# Reading an Antibody Interface on a Cro/Cl Family Regulator

## The target and its site

The target is a Cro/Cl family transcriptional regulator, possibly just one domain of it. Proteins of this family typically bind DNA through a helix-turn-helix fold.

Target sequence: MDLRTYLDAERGRLVKLAAAIGAHASDLSAWANKKRPVPIPFGWPIERETDGQVRRVDLFSADVIPDIWPELAQRKETA

The binder is an antibody Fv, a heavy and a light variable domain. Binder residues carry the prefix H: or L:, target residues carry none, and numbering runs sequentially along each chain.

Starting binder: VH: QVQLPESGPRLVKPSETLSLTCSVSGEFSGNSSYSFTWIRQHPGKGLEWIGNIYHTGITYYSPSLKTRLTISIDTSKNQFYLRLNSATAADTAVYYCARLMVRFKGSSYDYVYEMVWGQGTTVTVSS VL: DIVMTQSPLSLPVTPGEPASISCRSSQSLLLDNGKNYLDWYLQKPGQSPQLLIYLASNRASGVPDRFSGSGSGTYFTLKISRVEAEDVGVYYCMQRVGNIYTFGQGTKVEIK

Folding the sequences together gives this model.
Amino acid sequence: MDLRTYLDAERGRLVKLAAAIGAHASDLSAWANKKRPVPIPFGWPIERETDGQVRRVDLFSADVIPDIWPELAQRKETA
Amino acid sequence: QVQLPESGPRLVKPSETLSLTCSVSGEFSGNSSYSFTWIRQHPGKGLEWIGNIYHTGITYYSPSLKTRLTISIDTSKNQFYLRLNSATAADTAVYYCARLMVRFKGSSYDYVYEMVWGQGTTVTVSS
Amino acid sequence: DIVMTQSPLSLPVTPGEPASISCRSSQSLLLDNGKNYLDWYLQKPGQSPQLLIYLASNRASGVPDRFSGSGSGTYFTLKISRVEAEDVGVYYCMQRVGNIYTFGQGTKVEIK
Repeated sequence: MDLRTYLDAERGRLVKLAAAIGAHASDLSAWANKKRPVPIPFGWPIERETDGQVRRVDLFSADVIPDIWPELAQRKETA
Repeated sequence: QVQLPESGPRLVKPSETLSLTCSVSGEFSGNSSYSFTWIRQHPGKGLEWIGNIYHTGITYYSPSLKTRLTISIDTSKNQFYLRLNSATAADTAVYYCARLMVRFKGSSYDYVYEMVWGQGTTVTVSS
Repeated sequence: DIVMTQSPLSLPVTPGEPASISCRSSQSLLLDNGKNYLDWYLQKPGQSPQLLIYLASNRASGVPDRFSGSGSGTYFTLKISRVEAEDVGVYYCMQRVGNIYTFGQGTKVEIK
């Protein structure tokens, strides 16, 4: 699910997740509202601390994934 | 300014292990923005990719070298390593290490690539 | 395995004139995100390689705007609008689709 949806699903998630990943709550809110991109180093921590509910493929476009997380890369599909 | 000096023995005997260290100065961490690469260049030839290592320790190797090759990283020492077993004269080359960083450009969703290369070290495999 | 083929392999140039180098891949370098995973490098004499162009058309930091990359799929071009003496060296294309990287053979650019 996208980050905003996750944070809105339960009261207190913003503060709890921000603390768990070592981010300021205001930064996490800005990321969720797409004011600026999630910094790449926070990608895995967010996925881990949300128990996989917010995945790195939900946080980042497909154009950055292959160069950072090659295990998540969409392979070229053969017809 | 980030520097990536390569170090290790410059002369290797056939059948021995070729071992190199890339030391990353300045900005280095095991974070997911960085990946690390070994590349070599045979005398009078073009560039050849050897392999990559990522923050998680995941590696990808050139198929022609994979059976002899190990790349590893020590984030506490800011170093990454190349081990190539059973060296032959065909492994004589200049070896380069490189670091790739991927980041977003300011607050935009466009990203940029920044690559830093070592100066290269010549390894000769000879009796 | 993806094979990368450059043309020409040797390119004598006159300063001030345009130059063009092509690179062909045996498979498409275009991923589902609409990006072409092809980079261009320059190795000047006696130096380490340096990144010129990433993702087919983006200039790396500090690269002059006389360098441009274009192409998609299996055919790519590096252009120098006005060659300068400092542009001599060997130019490589490199694919990075999937987890296996491959360089082209290189194109040696030298002054006539």

Every structure and every binding outcome here is computed, not measured, so read each one as a model's expectation.

The site combines a loop, K34 to P39, with helical residues around D63, D67 and P70. It has greasy spots (I40, F60, V64, I68), basic ones (K34, R36, K76) and acidic ones (D63, D67). At the start, CDR-H3 covers the middle, CDR-H2 leans on P70 and E71, and the light chain reaches A62, D63, P66 and D67.

## The greasy middle and its rim

The first mutation is H:V102I, in CDR-H3. The valine packs against I40 and I68. Does the H:V102I variant bind the target less well than the parent?

Prediction: No, it binds better, and it becomes the new parent. I102 packs on D67 and I68, and the side chain of L:N99 gains a hydrogen bond to the backbone of P70. A likely reason is that isoleucine offers more nonpolar surface than valine.

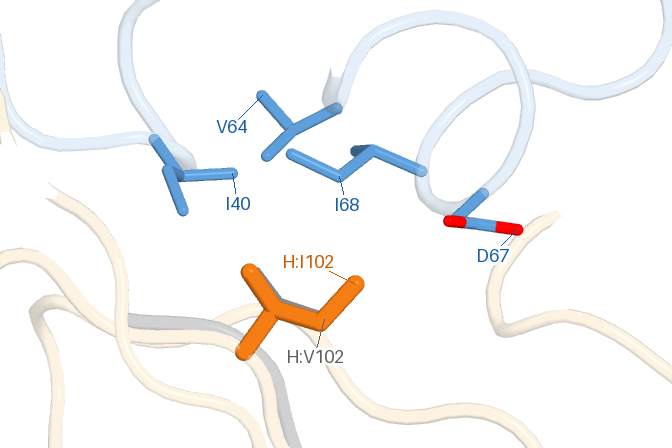
Close-up of H:V102I, with the old side chain in gray, the new one in orange and target residues I40, V64, D67 and I68 in blue. Here and below, any dashes link polar atoms that lie close in one sampled model; the text goes by what most predictions agree on, which may be fewer bonds.

Next, four mutations arrive together: H:G30E (CDR-H1), H:Y60W (CDR-H2), L:L31Q (CDR-L1) and L:G98R (CDR-L3). H:Y60 packs on P70, and the backbone of L:G98 hydrogen-bonds to R75. H:G30 and L:L31 only graze P41 and Q74. Might this variant be expected to bind the target more poorly?

Prediction: Yes, much poorer binding is expected, and the parent stays. The pose shifts, W60 packs on A73 instead, and E30 and Q31 find no steady contact. R98 lands near K76, so repulsion between two positive charges may contribute, though the four mutations can't be separated.

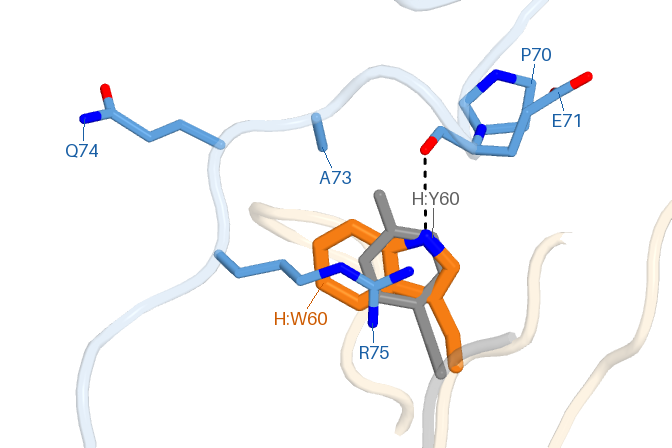
Close-up of H:Y60W, with the old binder laid onto the new pose and target residues P70, E71, A73, Q74 and R75 drawn.

Back in CDR-H3, H:I102L replaces the isoleucine that packs on D67 and I68. How would you describe the impact of H:I102L on binding?

Prediction: Negative, most likely, so I102 stays. L102 packs on V64 instead. H:N31 gains contact with P39 and a hydrogen bond to the backbone of I40, but this doesn't seem to compensate. Leucine is the same size as isoleucine but branches differently, so shape probably matters here.

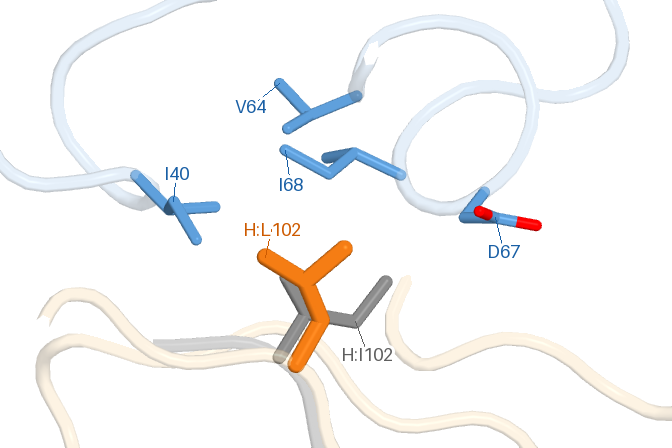
Close-up of H:I102L, with target residues I40, V64, D67 and I68 drawn.

## The light-chain side

The next variant combines H:Y60N (CDR-H2), H:S107T (CDR-H3) and L:Y37D (CDR-L1). H:Y60 packs on P70, and H:S107 just reaches P37. L:Y37 packs on P66 and hydrogen-bonds to the backbone of D63. What happens to binding of the target when the binder carries all three?

Prediction: Binding probably deteriorates, and the parent stays. N60 loses its steady contact, while T107 picks up packing on K34. D37 sits close to D67, and two negative charges side by side are a plausible part of the problem. The variant doesn't isolate any one change.

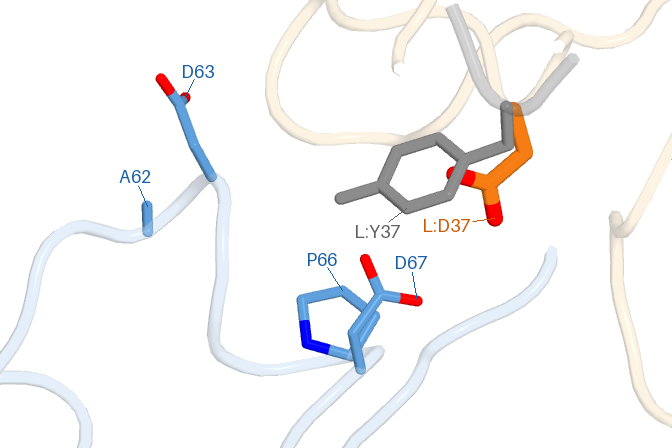
Close-up of L:Y37D, with target residues A62, D63, P66 and D67 drawn.

Three light-chain mutations follow: L:Q27M in CDR-L1, and L:R96K and L:G98Y in CDR-L3. Q27 has no steady contact, R96 forms a salt bridge with D67, and the backbone of G98 hydrogen-bonds to R75. Does this variant bind the target less well than the parent?

Prediction: Yes, less well, and the parent stays. Y98 packs on R75 and hydrogen-bonds to the backbone of K76, but K96 only grazes D67, and M27 touches nothing. Lysine is positive too, yet the salt bridge isn't kept, and its loss may outweigh the new contacts.

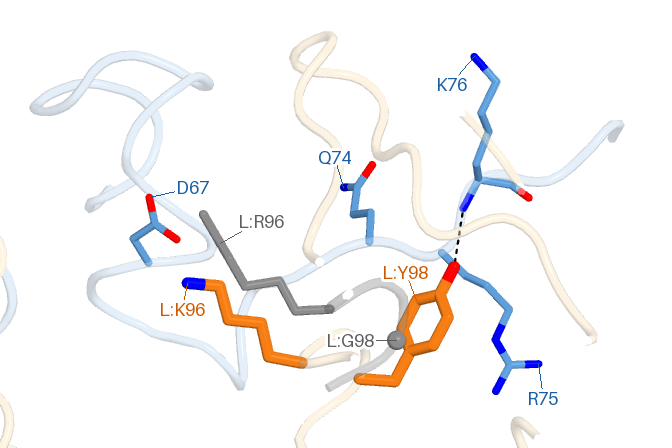
Close-up of L:G98Y and L:R96K, with target residues D67, Q74, R75 and K76 drawn.

Now four changes at once: H:S108F and H:Y109R in CDR-H3, L:L31Y in CDR-L1 and L:N99L in CDR-L3. H:Y109 packs on R36 and P37. L:N99 packs on P70 and hydrogen-bonds to its backbone. H:S108 and L:L31 only skim P37 and Q74. Might this variant be expected to bind the target more poorly?

Prediction: Yes, poorer binding is expected, and the parent stays. F108 packs on K34 and P37, and Y31 spreads over P66, A73, Q74 and R75. R109, though, falls back to a light touch on S61. L99 still packs on P70, but leucine can't make asparagine's hydrogen bond, which may be part of the cost.

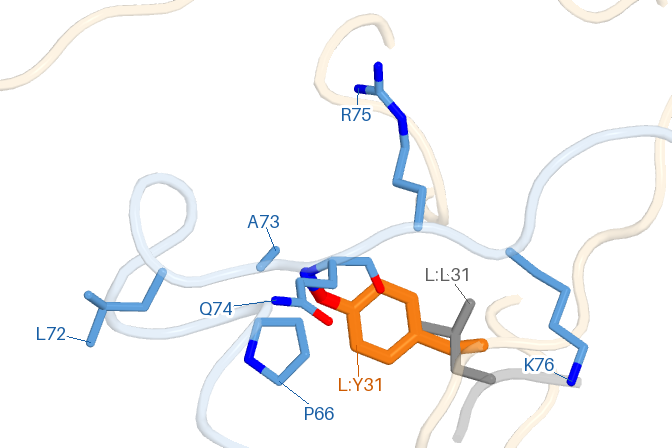
Close-up of L:L31Y, with target residues P66, L72, A73, Q74, R75 and K76 drawn.

## The acidic pair and CDR-H1

This variant carries H:N31Y and H:Y34H in CDR-H1, H:Y113R in CDR-H3 and L:L31A in CDR-L1. H:N31 brushes P39, I40 and P41. H:Y113 packs on V64 and D67 and hydrogen-bonds to D67. H:Y34 has no steady contact, and L:L31 skims Q74. How would you describe the impact of the four together on binding?

Prediction: Positive, most likely, and this is the new parent. The pose shifts. Y31 packs on P37, V38 and P39, R113 forms a salt bridge with D67, and the backbone of H:G30 now hydrogen-bonds with that of I40. H34 and A31 add little visible contact. Pairing a positive arginine with a negative aspartate is a likely help, but the credit is shared.

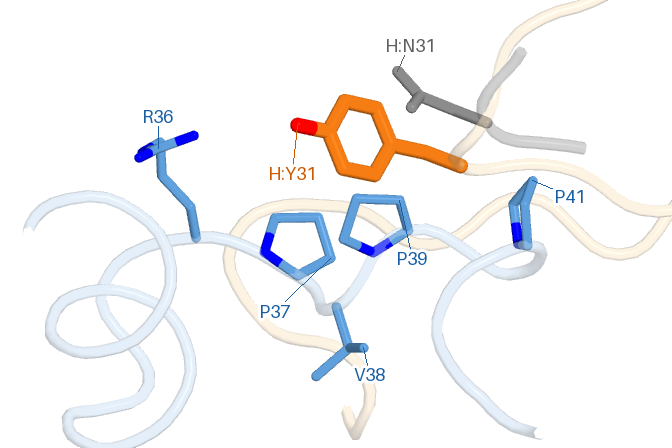
Close-up of H:N31Y, with target residues R36, P37, V38, P39 and P41 drawn.

L:K35E, in CDR-L1, stands alone. The lysine packs on D63 and forms a salt bridge with it. What happens to binding of the target when the binder carries L:K35E?

Prediction: Binding probably deteriorates, so K35 stays. E35 still lies against D63, but both are now negative, and repulsion in place of attraction is the likely reason.

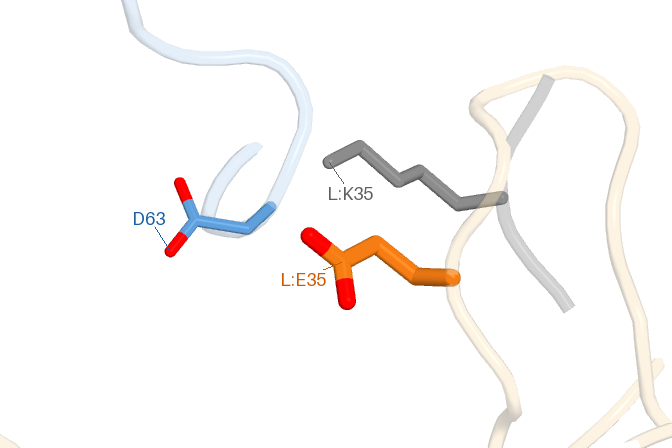
Close-up of L:K35E, with target residue D63 drawn.

H:G30I, in CDR-H1, is also alone. The glycine's backbone hydrogen-bonds with that of I40. Does the H:G30I variant bind the target less well than the parent?

Prediction: Yes, less well, and G30 stays. I30 has no steady contact and the backbone hydrogen bond is gone, as is the one from L:N99 to the backbone of P70. Those losses probably matter, though the contacts don't show why the isoleucine fails to settle.

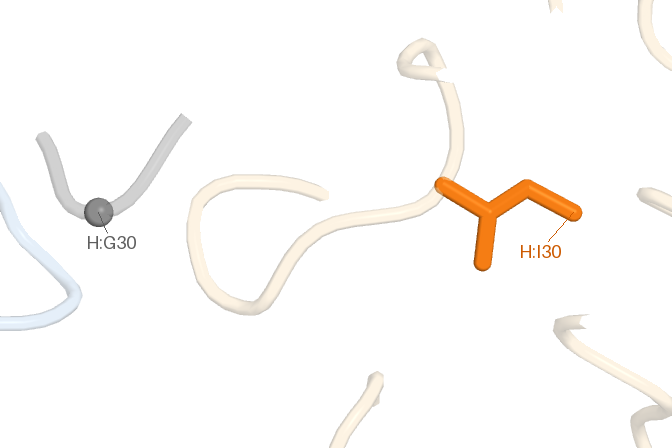
Close-up of H:G30I, with the old binder laid onto the new pose and no target residue close enough to be drawn.

H:R113G strips the side chain from the arginine that pairs with D67. Might the H:R113G variant be expected to bind the target more poorly?

Prediction: Yes, much poorer binding is expected, and R113 stays. G113 has no steady contact. H:Y31 also loses P37 and V38, and the backbone bond between H:G30 and I40 disappears. Glycine has no charge to offer D67, which likely explains much of the drop.

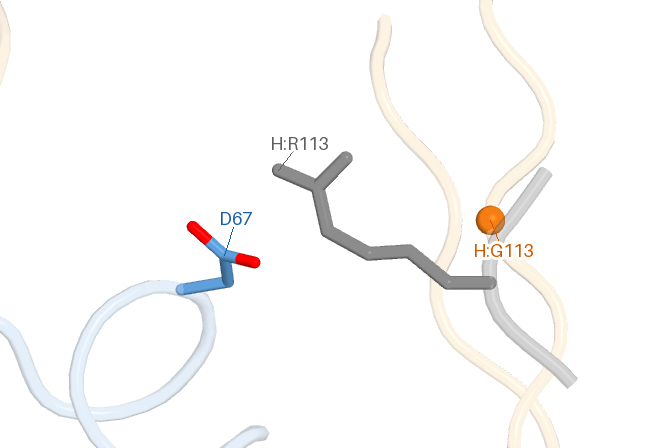
Close-up of H:R113G, with target residue D67 drawn.

## CDR-H3 along the loop, with its neighbors

H:S108R and H:Y111T, both in CDR-H3, come with L:D32P in CDR-L1. H:S108 packs on P37, V38 and F60, and hydrogen-bonds to the backbones of L59 and S61. H:Y111 packs on S61, D63 and V64 and hydrogen-bonds to D63. L:D32 packs on Q74. How would you describe the impact of this trio on binding?

Prediction: Negative, most likely, and the parent stays. The pose shifts, R108 merely grazes P37, T111 keeps only V64, and P32 moves to K76. Threonine is probably too small to cover what the tyrosine covers, though the three changes are not separated.

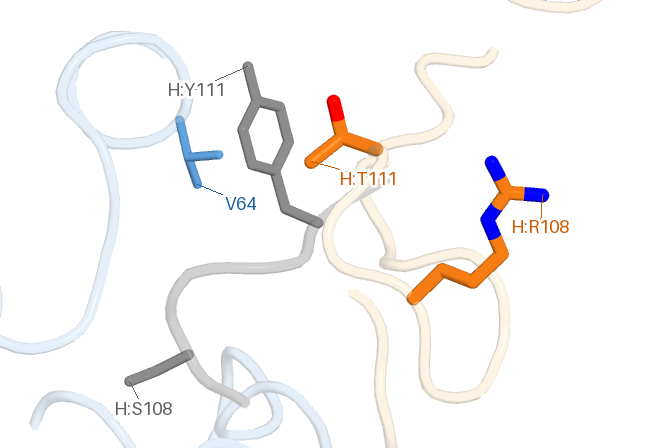
Close-up of H:S108R and H:Y111T, with the old binder laid onto the new pose and target residue V64 drawn.

H:G30I returns, this time with H:S33A (CDR-H1) and H:K105Y (CDR-H3). The backbone of G30 bonds with that of I40, S33 packs on I68, and K105 just reaches P37. What happens to binding of the target when the binder carries all three?

Prediction: Binding probably improves, and this variant is the new parent. I30 packs on P39 and keeps the backbone bond, A33 still packs on I68, and Y105 still only skims P37. Alanine may suit greasy I68 better than polar serine does. Since G30I alone does worse, its value seems to depend on its company.

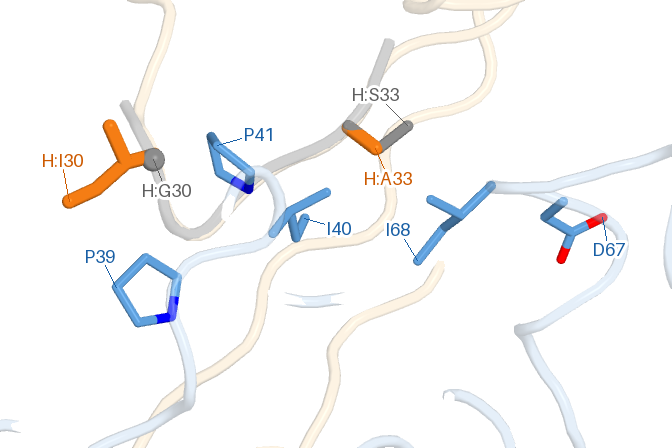
Close-up of H:G30I and H:S33A, with target residues P39, I40, P41, D67 and I68 drawn.

H:Y54F, in CDR-H2, removes a single hydroxyl from a tyrosine that packs on D67 and P70. Does the H:Y54F variant bind the target less well than the parent?

Prediction: No, about as well, and the parent keeps its tyrosine. F54 packs on the same two residues. The aromatic ring probably does the work, since no hydrogen bond from the hydroxyl is seen.

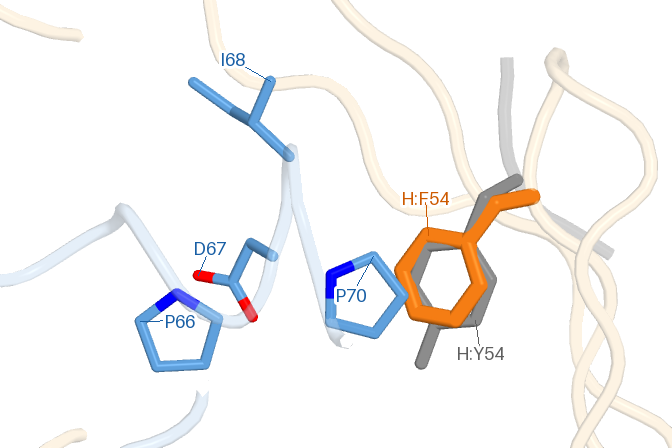
Close-up of H:Y54F, with target residues P66, D67, I68 and P70 drawn.

The next variant joins H:A33S (CDR-H1) with H:Y105S, H:S108N and H:R113K (CDR-H3). A33 packs on I68, and Y105 skims P37. S108 packs on F60 and hydrogen-bonds to the backbones of V38 and S61. R113 pairs with D67. Might this variant be expected to bind the target more poorly?

Prediction: Yes, much poorer binding is expected, and the parent stays. K113 keeps the salt bridge, so a positive charge there isn't enough to rescue the group. N108 loses its hydrogen bonds and only grazes P37, S33 touches I68 lightly, and S105 touches nothing. The lost bonds at 108 are a plausible cause, but not an isolated one.

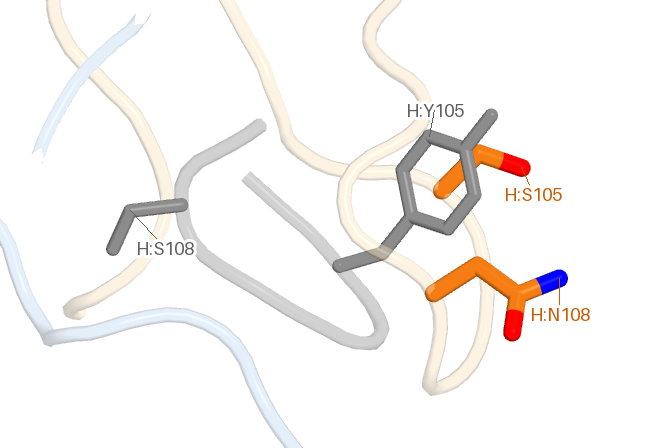
Close-up of H:S108N and H:Y105S, with the old binder laid onto the new pose and no target residue close enough to be drawn.

L:Y37M, in CDR-L1, replaces a tyrosine that packs on P66. How would you describe the impact of L:Y37M on binding?

Prediction: Negligible, most likely, and the parent keeps Y37. M37 packs on P66 as well, so a sizable nonpolar side chain seems to be enough here.

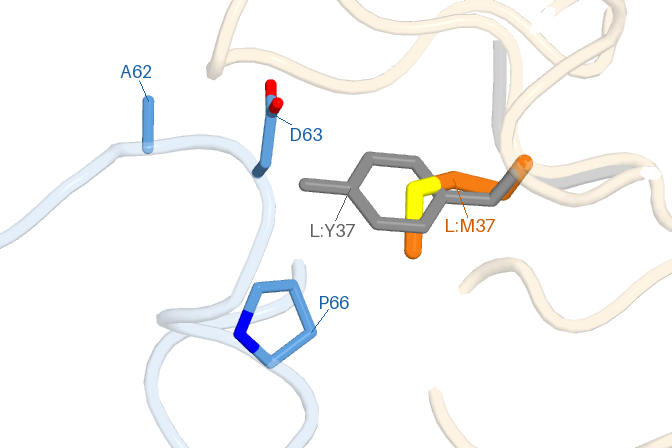
Close-up of L:Y37M, with target residues A62, D63 and P66 drawn.

Three CDR-H3 mutations come next: H:S107Y, H:Y111E and H:R113N. S107 packs on K34. Y111 packs on S61, D63 and V64 and hydrogen-bonds to D63. R113 pairs with D67. What happens to binding of the target when the binder carries them together?

Prediction: Binding probably deteriorates sharply, and the parent stays. Y107 gains plenty, packing from K34 to P37 and hydrogen-bonding to the backbones of K34 and R36. But E111 sits near D67, N113 has no steady contact, and the pose shifts. Adding a negative charge beside D67 while removing a positive one likely hurts.

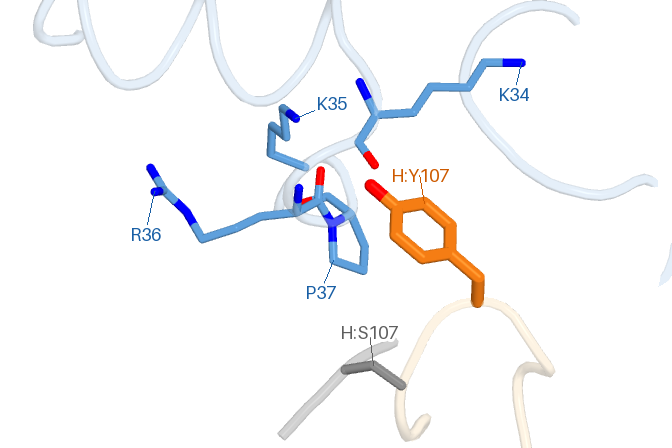
Close-up of H:S107Y, with the old binder laid onto the new pose and target residues K34, K35, R36 and P37 drawn.

Finally, H:S107L, H:S108F and H:Y109W in CDR-H3 join L:L55M in CDR-L2. S107 packs on K34, and S108 holds F60 and the backbones of V38 and S61. Y109 packs on K34, L59, F60 and S61 and hydrogen-bonds to the backbone of D58. L55 packs on D63. Does this variant bind the target less well than the parent?

Prediction: Yes, less well, and the parent stays. L107 and F108 only graze the lysines, W109 loses L59 and its hydrogen bond, and M55 still packs on D63. Phenylalanine's side chain can't hydrogen-bond as serine's can, which may be part of the cost.

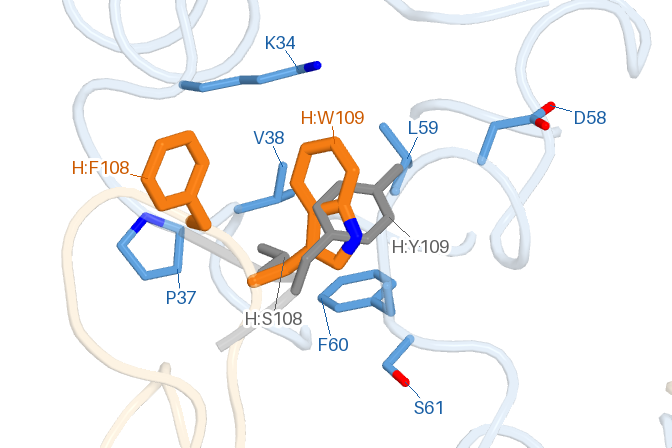
Close-up of H:Y109W and H:S108F, with target residues K34, P37, V38, D58, L59, F60 and S61 drawn.

## The overall best

The best design is the variant that brought in H:G30I, H:S33A and H:K105Y. It also carries H:V102I, H:N31Y, H:Y34H, H:Y113R and L:L31A, and is predicted to bind far better than the start.

Final binder: VH: QVQLPESGPRLVKPSETLSLTCSVSGEFSIYSAHSFTWIRQHPGKGLEWIGNIYHTGITYYSPSLKTRLTISIDTSKNQFYLRLNSATAADTAVYYCARLMIRFYGSSYDYVREMVWGQGTTVTVSS VL: DIVMTQSPLSLPVTPGEPASISCRSSQSLLADNGKNYLDWYLQKPGQSPQLLIYLASNRASGVPDRFSGSGSGTYFTLKISRVEAEDVGVYYCMQRVGNIYTFGQGTKVEIK

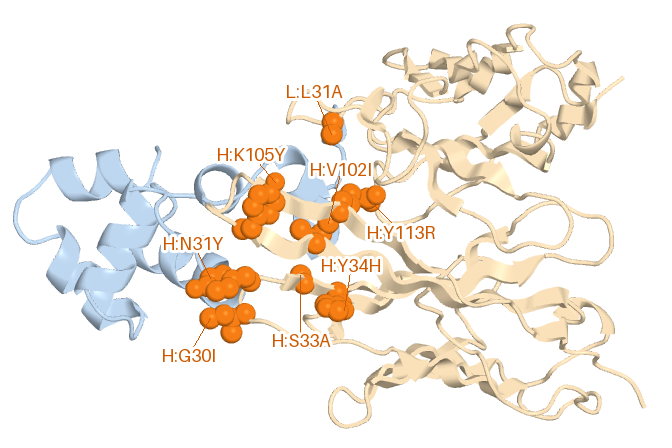
The whole final complex, with the target in pale blue, the binder in pale orange and the side chains that differ from the start as orange spheres.

## What this target wants from a binder

The predictions favor positive charge facing D63 and D67. H:R113 has the clearest support, because glycine alone costs a great deal. L:K35 is also backed by a single mutation, to glutamate. L:R96 looks useful, but its lysine swap came with other changes. Avoid negative side chains near these aspartates, and be wary of adding positive ones near K76.

In the greasy middle, H:102 favors isoleucine over both valine and leucine. H:54 needs an aromatic ring, with or without the hydroxyl. L:37 accepts tyrosine or methionine against P66, while aspartate appears only in a weaker group.

Along the loop, an aromatic H:Y31 suits the prolines, though it arrived in company. H:I30 seems to help only in the right context. H:S108, H:Y109 and H:Y111 combine packing with hydrogen bonds. Every replacement tried at these three came in a group that fared worse, so keeping them is sensible but not proven residue by residue.

The broader lesson is that new contacts don't guarantee a better prediction. Large side chains at H:107, H:108 and L:31 gained surface in some variants that still did worse. Check what a mutation gives up before counting what it adds.